Reading a designed minibinder against a DinB-like protein, one change at a time

The target is a DinB-like domain-containing protein from Chloroflexota, and the binder is a minibinder of 63 residues.

Target sequence: MREQKIVDHAHPVAEIGVWIWALEDARRRTNEEIAQLSEAMIDWQPPHGDSTIGSVLYHIALIEADWLYDEVLGLDAYPEPAASLLPHPHRTKQGLLTPVFGEPIAHHTARLAKIRELLLETFNEMSLADFRRARELERYIVTPEWVLHHLCQHEAEHRSQIGGLRIAFERAHGIETS

Starting binder, the first baseline: MITRGSKIFAEYLDTIWPELVSRPINEEYAQEIVDEYFGDDESLTEEDLEDIKESILKMANKL

A model of the two together, with the target as the first chain:
Amino acid sequence: MREQKIVDHAHPVAEIGVWIWALEDARRRTNEEIAQLSEAMIDWQPPHGDSTIGSVLYHIALIEADWLYDEVLGLDAYPEPAASLLPHPHRTKQGLLTPVFGEPIAHHTARLAKIRELLLETFNEMSLADFRRARELERYIVTPEWVLHHLCQHEAEHRSQIGGLRIAFERAHGIETS
Amino acid sequence: MITRGSKIFAEYLDTIWPELVSRPINEEYAQEIVDEYFGDDESLTEEDLEDIKESILKMANKL
Repeated sequence: MREQKIVDHAHPVAEIGVWIWALEDARRRTNEEIAQLSEAMIDWQPPHGDSTIGSVLYHIALIEADWLYDEVLGLDAYPEPAASLLPHPHRTKQGLLTPVFGEPIAHHTARLAKIRELLLETFNEMSLADFRRARELERYIVTPEWVLHHLCQHEAEHRSQIGGLRIAFERAHGIETS
Repeated sequence: MITRGSKIFAEYLDTIWPELVSRPINEEYAQEIVDEYFGDDESLTEEDLEDIKESILKMANKL
């Protein structure tokens, strides 16, 4: 019998376990969306010059690593292997996602999985006190707890964007939506 | 380094959040946000306002 529980993640601190579960549940749904993609869709440029699915997938991984290493861990740069996985800047001067082209679906999913592994290495060992300790950065203040909340919302919002781009591709190419 | 402008941005982050997520943020739009939310506050220096604008731009890069 399959049981759905919010606190299925094994963490000694229940509050952290709940957020890790939410983050992993969001990723499960993202992976379900990715499973609907074809290679032809990944770098397809929509008519209005919006982001490609590949650029959005890269962005999900980039933002996860960026909040982990900058805000949670207080580092000035990503360590390896994250640095090699995330070589592109965040956004253009116009505020649009940096275009990322030429990577197959498997490369995108491998990057997402590896960045998630690195994030969990940090949070799986975290105490509640550290989870709720404010990081007083140069220009804003956040807690690791807030970061996990943001990453859940961020991924879900961009997953919806990917779904919309997939449907737009299918309509533009006369493909039956399923 | 935490500045007065960055502390003010931190206090107003939830209030500004809808602006940050509604459209792409370039320098011109970031300035419009600063003017709208902080332009009438006589206690803020030009340095404070510039720090707030930089904080908006940095946060937009995290979204």

Everything here, the structures as well as the effects on binding, comes from computation and not from a laboratory measurement.

Take A10, in the binder's first helix, where a small methyl side chain only just reaches the target's Y140. What does A10F do, putting a large aromatic ring there?

Result: it scores level with the baseline, so A10 stays. F10 does lie against target Y140 and I141, and binder K58 gains a salt bridge with target D70. But S6 loses its side-chain H-bond to the backbone of target E138. Perhaps the gains and the loss roughly cancel.

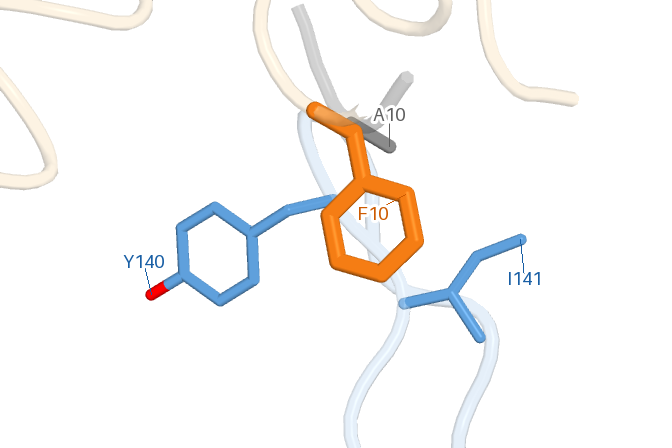
Close-up of A10F, with the old side chain in gray, the new one in orange and target residues Y140 and I141 in blue. Each close-up shows one of several predicted models, with close polar atoms joined by dashes; the text counts only contacts that most of the models share.

Now look at K62, near the end of the binder's third helix. Its positive side chain forms salt bridges with target D66, D70 and E71 and lies against W67, while its backbone H-bonds to W67. What happens with K62M, which keeps a long side chain but removes the charge?

Result: K62M scores below the baseline and is expected to hurt binding. The model gives no reliable placement for M62, so its new contacts are unknown. A likely reason is that methionine cannot pair with the three acids.

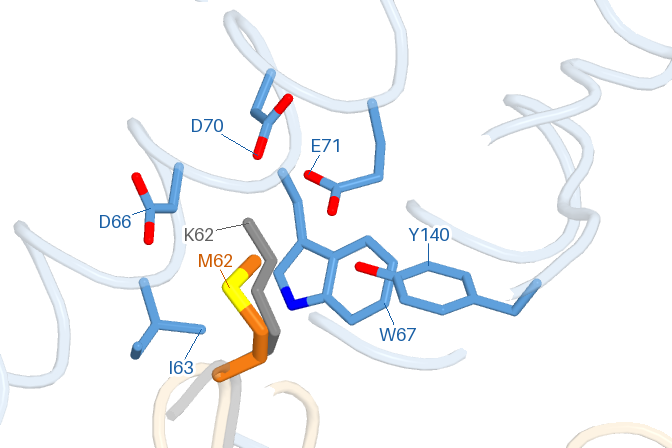
Close-up of K62M, with target residues D66, W67, D70 and E71 among those drawn.

The next round makes two changes, S6F and L63P. In the baseline, S6 on the first helix H-bonds through its side chain to the backbone of target E138 and touches R139. L63, the final residue, uses its own backbone to H-bond to target H59 and R91. Can both positions take such different residues?

Result: the pair falls far below the baseline. Neither new residue has a dependable modelled position. Proline has no backbone N-H to offer, which may weaken the end of the chain, but the two changes were never separated, so neither can be blamed alone.

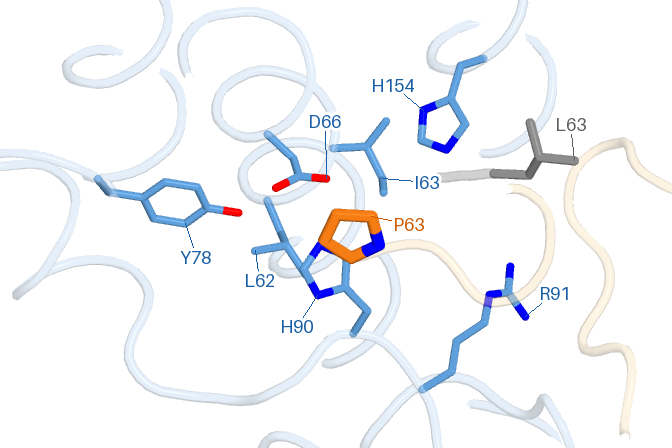
Close-up of L63P, the variant laid onto the earlier design's pose, with target residues H90, R91 and H154 among those drawn.

Consider four changes together: I2M, D51S, K58E and A60E. I2, in the opening loop, comes near target E136, L137 and E138; D51 has no steady contact. K58 sits against target R139 despite their like charges, and A60 H-bonds through its backbone to R91. Would a negative residue at 58 suit R139 better?

Result: the group scores below the baseline. No changed residue is placed with confidence, so the contacts cannot say which one matters. One possibility is that added negative charge sits poorly near the target's acids D66, D70 and E71.

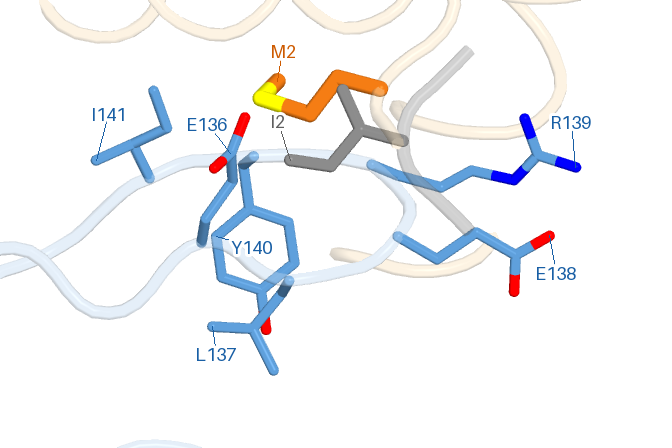
Close-up of I2M, with target residues E136 to I141 drawn.

How much does the loop after the first helix depend on N26, which rests on target Q94? The change is N26S, from one polar side chain to a shorter one.

Result: there is no real difference from the baseline, and N26 stays. S26 still rests on Q94. Elsewhere, S6 trades its H-bond to the backbone of E138 for one to E138's side chain, and W17 loses its contact with W146. A short polar residue seems sufficient at 26.

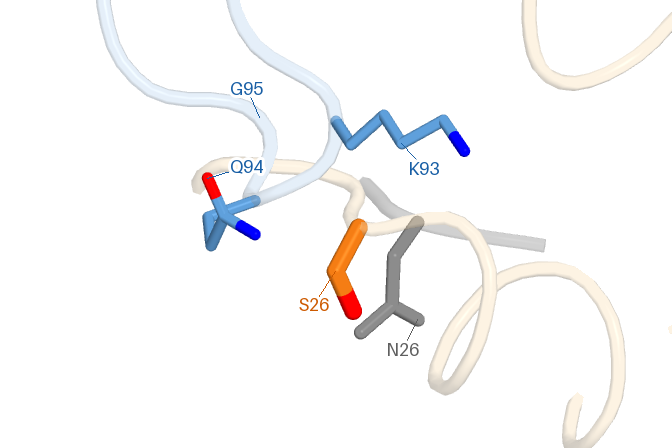
Close-up of N26S, with target residues K93, Q94 and G95 drawn.

One residue earlier, I25 makes only a slight approach to target G95. Does I25V, which trims the side chain but keeps it nonpolar, change anything?

Result: I25V scores above the baseline and is carried forward. V25 itself makes only faint contact with Q94 and G95. The visible gains lie elsewhere: F9 now rests on target R139, and S55 H-bonds to it. How a change in the loop leads to those gains is not explained by the contacts.

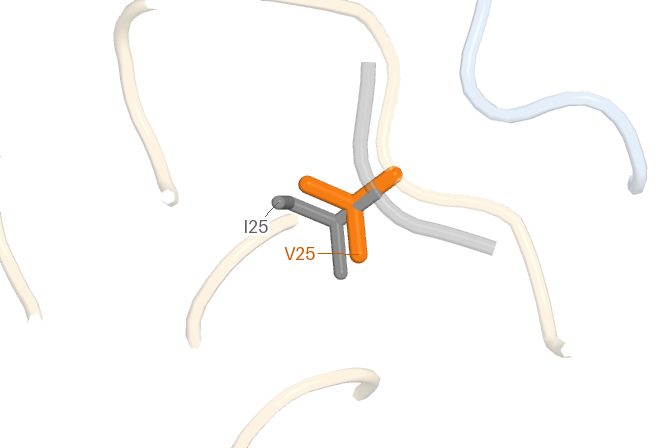
Close-up of I25V, where no target residue is close enough to be drawn.

With V25 in the baseline, what follows from F9Y, W17R, E19Q and M59F together? F9 lies on target R139, W17 on W146 and H150, and M59 on W67 and Y140. E19 has no steady contact.

Result: the set scores below the baseline. None of the four new side chains has a trustworthy position. Replacing W17 with a charged arginine may cost aromatic contact with W146, but that is only one candidate among four changes.

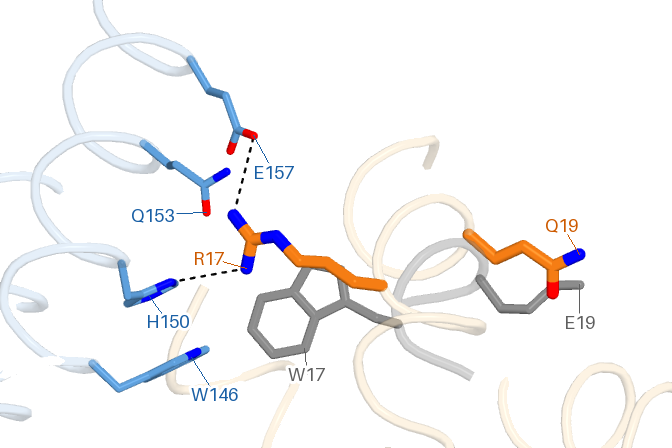
Close-up of W17R and E19Q, with target residues W146, H150, Q153 and E157 drawn.

Another round joins S6A, V21T, D51N and N61S. S6 touches target R139 and N61 lies on H90, while V21 and D51 have no steady contact. What do these small swaps do?

Result: they score above the baseline, and all four are carried forward. A6 still touches R139, T21 still contacts nothing steadily, and S61 touches its neighbors only lightly. N51 gains an H-bond to R139. Removing a negative charge while gaining that bond may help, though the group's benefit cannot be assigned to D51N alone.

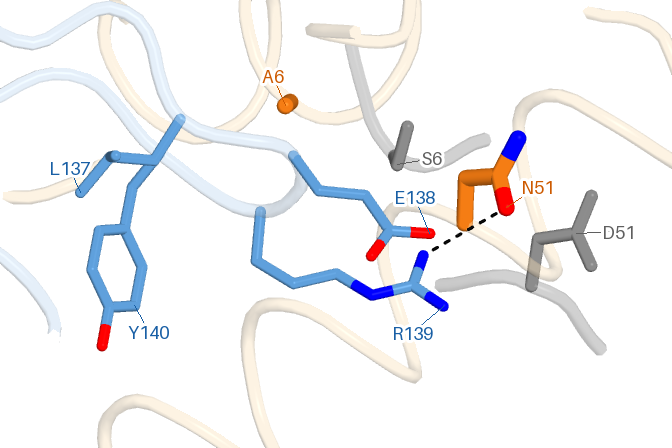
Close-up of S6A and D51N, with target residues L137, E138, R139 and Y140 drawn.

In this baseline K58 forms salt bridges with target D70 and E71 and rests on R139 and Y140, while A60's backbone H-bonds to R91. Does K58R with A60S, keeping the positive charge at 58, do as well?

Result: no, the pair scores below the baseline. R58 bridges D66 and D70 instead, and S60 keeps the backbone H-bond, but K62 loses its salt bridge with D70. Perhaps the two positive side chains now compete for the same acids.

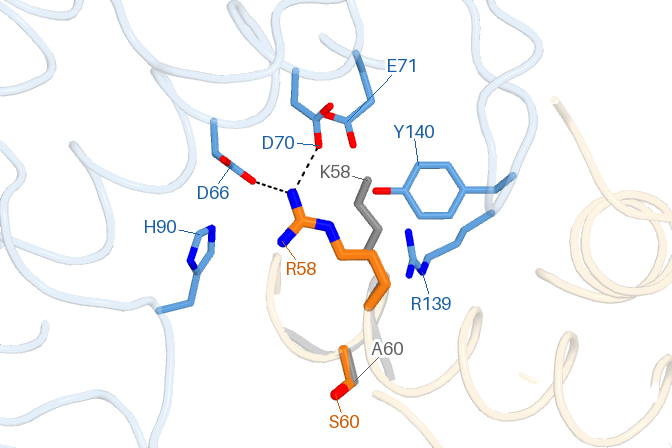
Close-up of K58R and A60S, with target residues D66, D70, E71 and R139 among those drawn.

What if the third helix is changed at E54Y, S55D, K62I and L63W? E54 rests on target R139; S55 both touches R139 and H-bonds through its side chain to that residue's backbone. K62 holds the acids, and L63's backbone reaches H59 and R91.

Result: the design drops far below the baseline, with no reliable position for any new residue. Losing the charge at 62 plausibly contributes, as K62M alone also hurts, but the other three changes may share the cost.

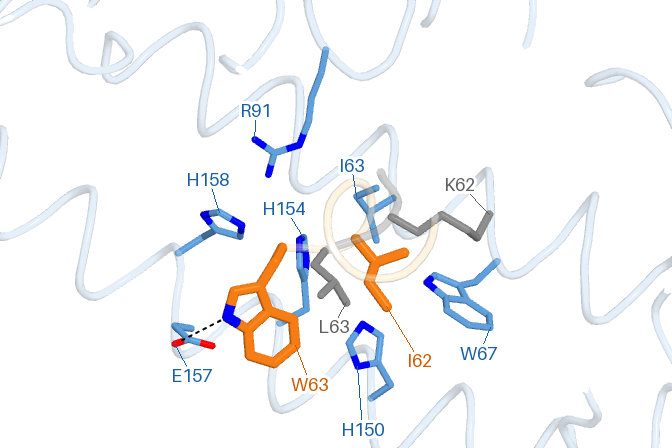
Close-up of K62I and L63W, with target residues W67, R91, H150 and H154 among those drawn.

Could aromatic residues do better near target W67? This round tries S55Q, M59Y, K62W and L63N. M59 lies against W67, Y140 and W146, and K62 touches W67 as well as pairing with the acids.

Result: the combination is again far below the baseline, and the new side chains are not confidently placed. W62 could in principle stack on an aromatic neighbor, but it cannot replace lysine's charge. The separate effect of M59Y remains unknown.

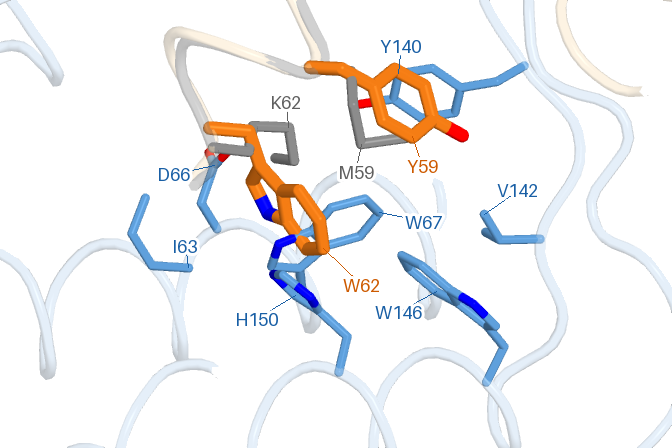
Close-up of K62W and M59Y, the variant laid onto the earlier design's pose, with target residues W67, Y140 and W146 among those drawn.

Now take A6G, N26A, E54D and A60M. A6 and E54 touch target R139, N26 rests on Q94, and A60 offers its backbone to R91. How do these modest-looking changes fare?

Result: they are expected to hurt binding badly, scoring far below the baseline. G6 and D54 keep only slight contact with R139, A26 loses Q94, and the backbone H-bond at 60 disappears. N51 also loses its H-bond to R139. Shorter side chains may explain some of the lost contact, but not which change costs most.

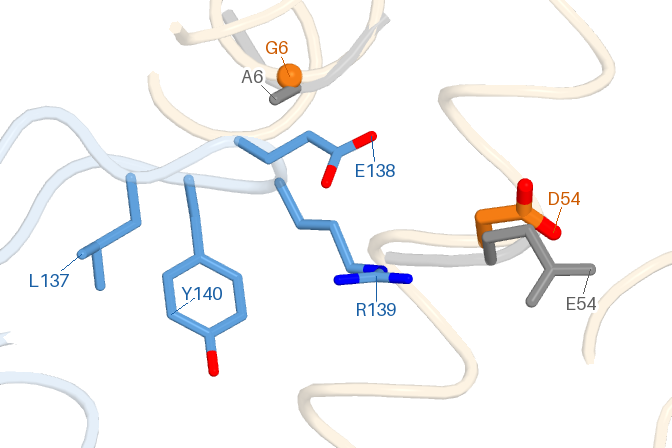
Close-up of A6G and E54D, with target residues L137, E138, R139 and Y140 drawn.

Return to A10, now resting on target I141, and pair A10S with E54K. The second change puts a positive side chain beside the positive R139. What is the net effect?

Result: the pair scores far above the baseline, and both changes are carried forward. S10 keeps its contact with I141 and adds a side-chain H-bond to that residue's backbone, a plausible source of benefit. K54 still touches R139 despite the like charge. Which change drives the gain is not settled.

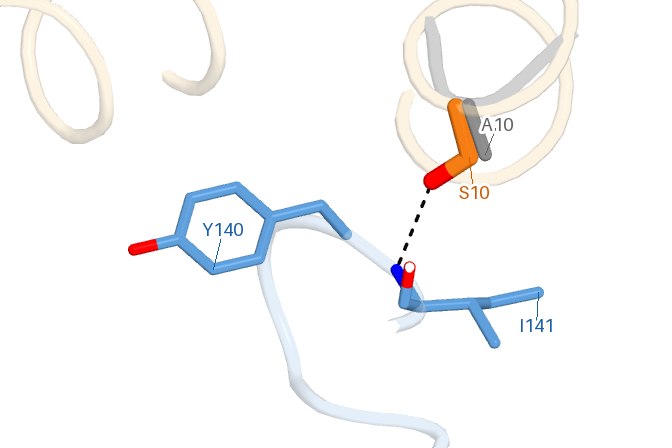
Close-up of A10S, with target residues Y140 and I141 drawn.

S61 makes light contact with target I63, H90 and R91. Does S61V, with a larger nonpolar side chain, improve that edge?

Result: it scores about even with the baseline, so S61 stays. V61 rests more firmly on H90 and R91, yet M59 loses W146 and A60 loses its backbone H-bond to R91. Those losses may offset the added contact.

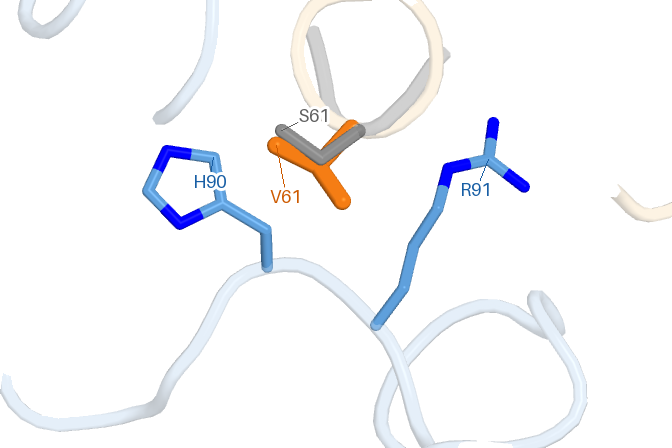
Close-up of S61V, with target residues H90 and R91 drawn.

What do F9Y, S55N, K62L and L63I do together? F9 now lies on target Y140, S55 H-bonds to the backbone of R139, K62 pairs with the acids, and L63's backbone holds H59 and R91.

Result: the set lands far below the baseline, without a dependable placement for any of the four. L62 is nonpolar and cannot form the salt bridges, a likely part of the problem. The contributions of the others stay open.

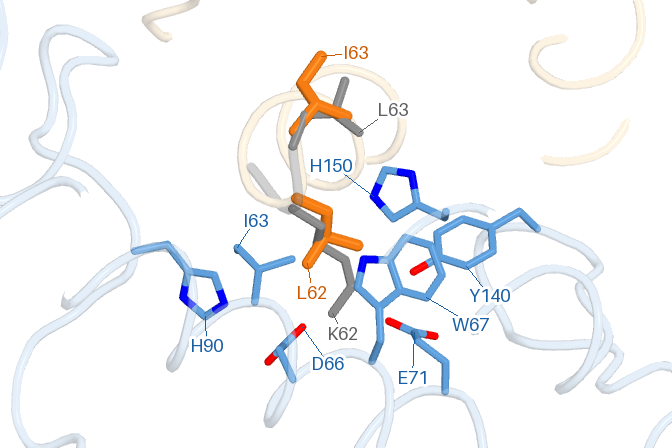
Close-up of K62L and L63I, with target residues D66, W67, E71 and H90 among those drawn.

Finally for M59, which rests among target W67, Y140 and W146, what does M59R do on its own?

Result: it scores far below the baseline. R59 keeps Y140 but loses W67 and W146; W17 also loses W146, and K62 loses its backbone H-bond to W67. A charged side chain probably suits this largely aromatic patch less well than methionine.

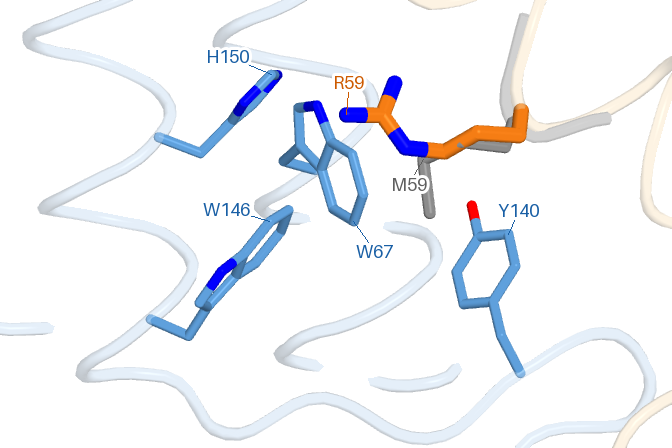
Close-up of M59R, with target residues W67, Y140, W146 and H150 drawn.

The best design is therefore the one carrying I25V, then S6A, V21T, D51N and N61S, then A10S and E54K. It scores far above the start.

Final binder: MITRGAKIFSEYLDTIWPELTSRPVNEEYAQEIVDEYFGDDESLTEEDLENIKKSILKMASKL

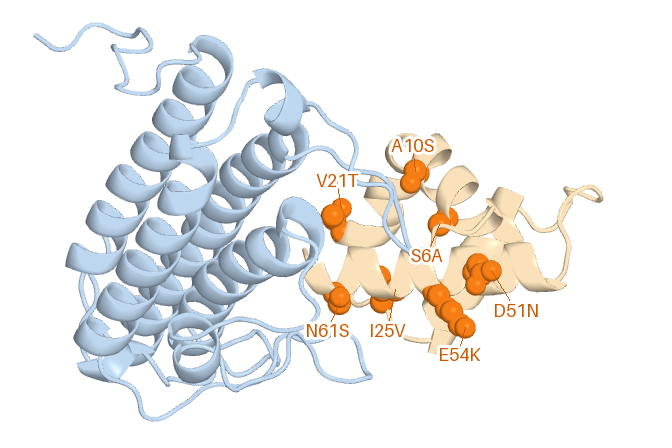
The whole final complex, with the target in pale blue, the binder in pale orange and the side chains that differ from the start as orange spheres.

What does this target want from a binder? The predictions most clearly favor lysine at 62, facing D66, D70 and E71: methionine hurts alone, and every group that replaces this lysine with a nonpolar residue also scores lower. At 59, they favor methionine against W67, Y140 and W146, and advise against arginine; the aromatic alternatives were tested only in groups.

Around R139 and I141, small or polar side chains at 6, 10, 51 and 55 fit the best model. Serine at 10 looks promising, though its gain came with E54K, and phenylalanine there brought none. Lysine at 58 is a sensible choice for D70 and E71, with arginine less favored in the one pair tested. W17 covers W146 and H150, and the backbones of 60 and 63 reach R91, so changes there deserve caution. Positions 26 and 61 look more forgiving, since N26S and S61V each left the prediction about level.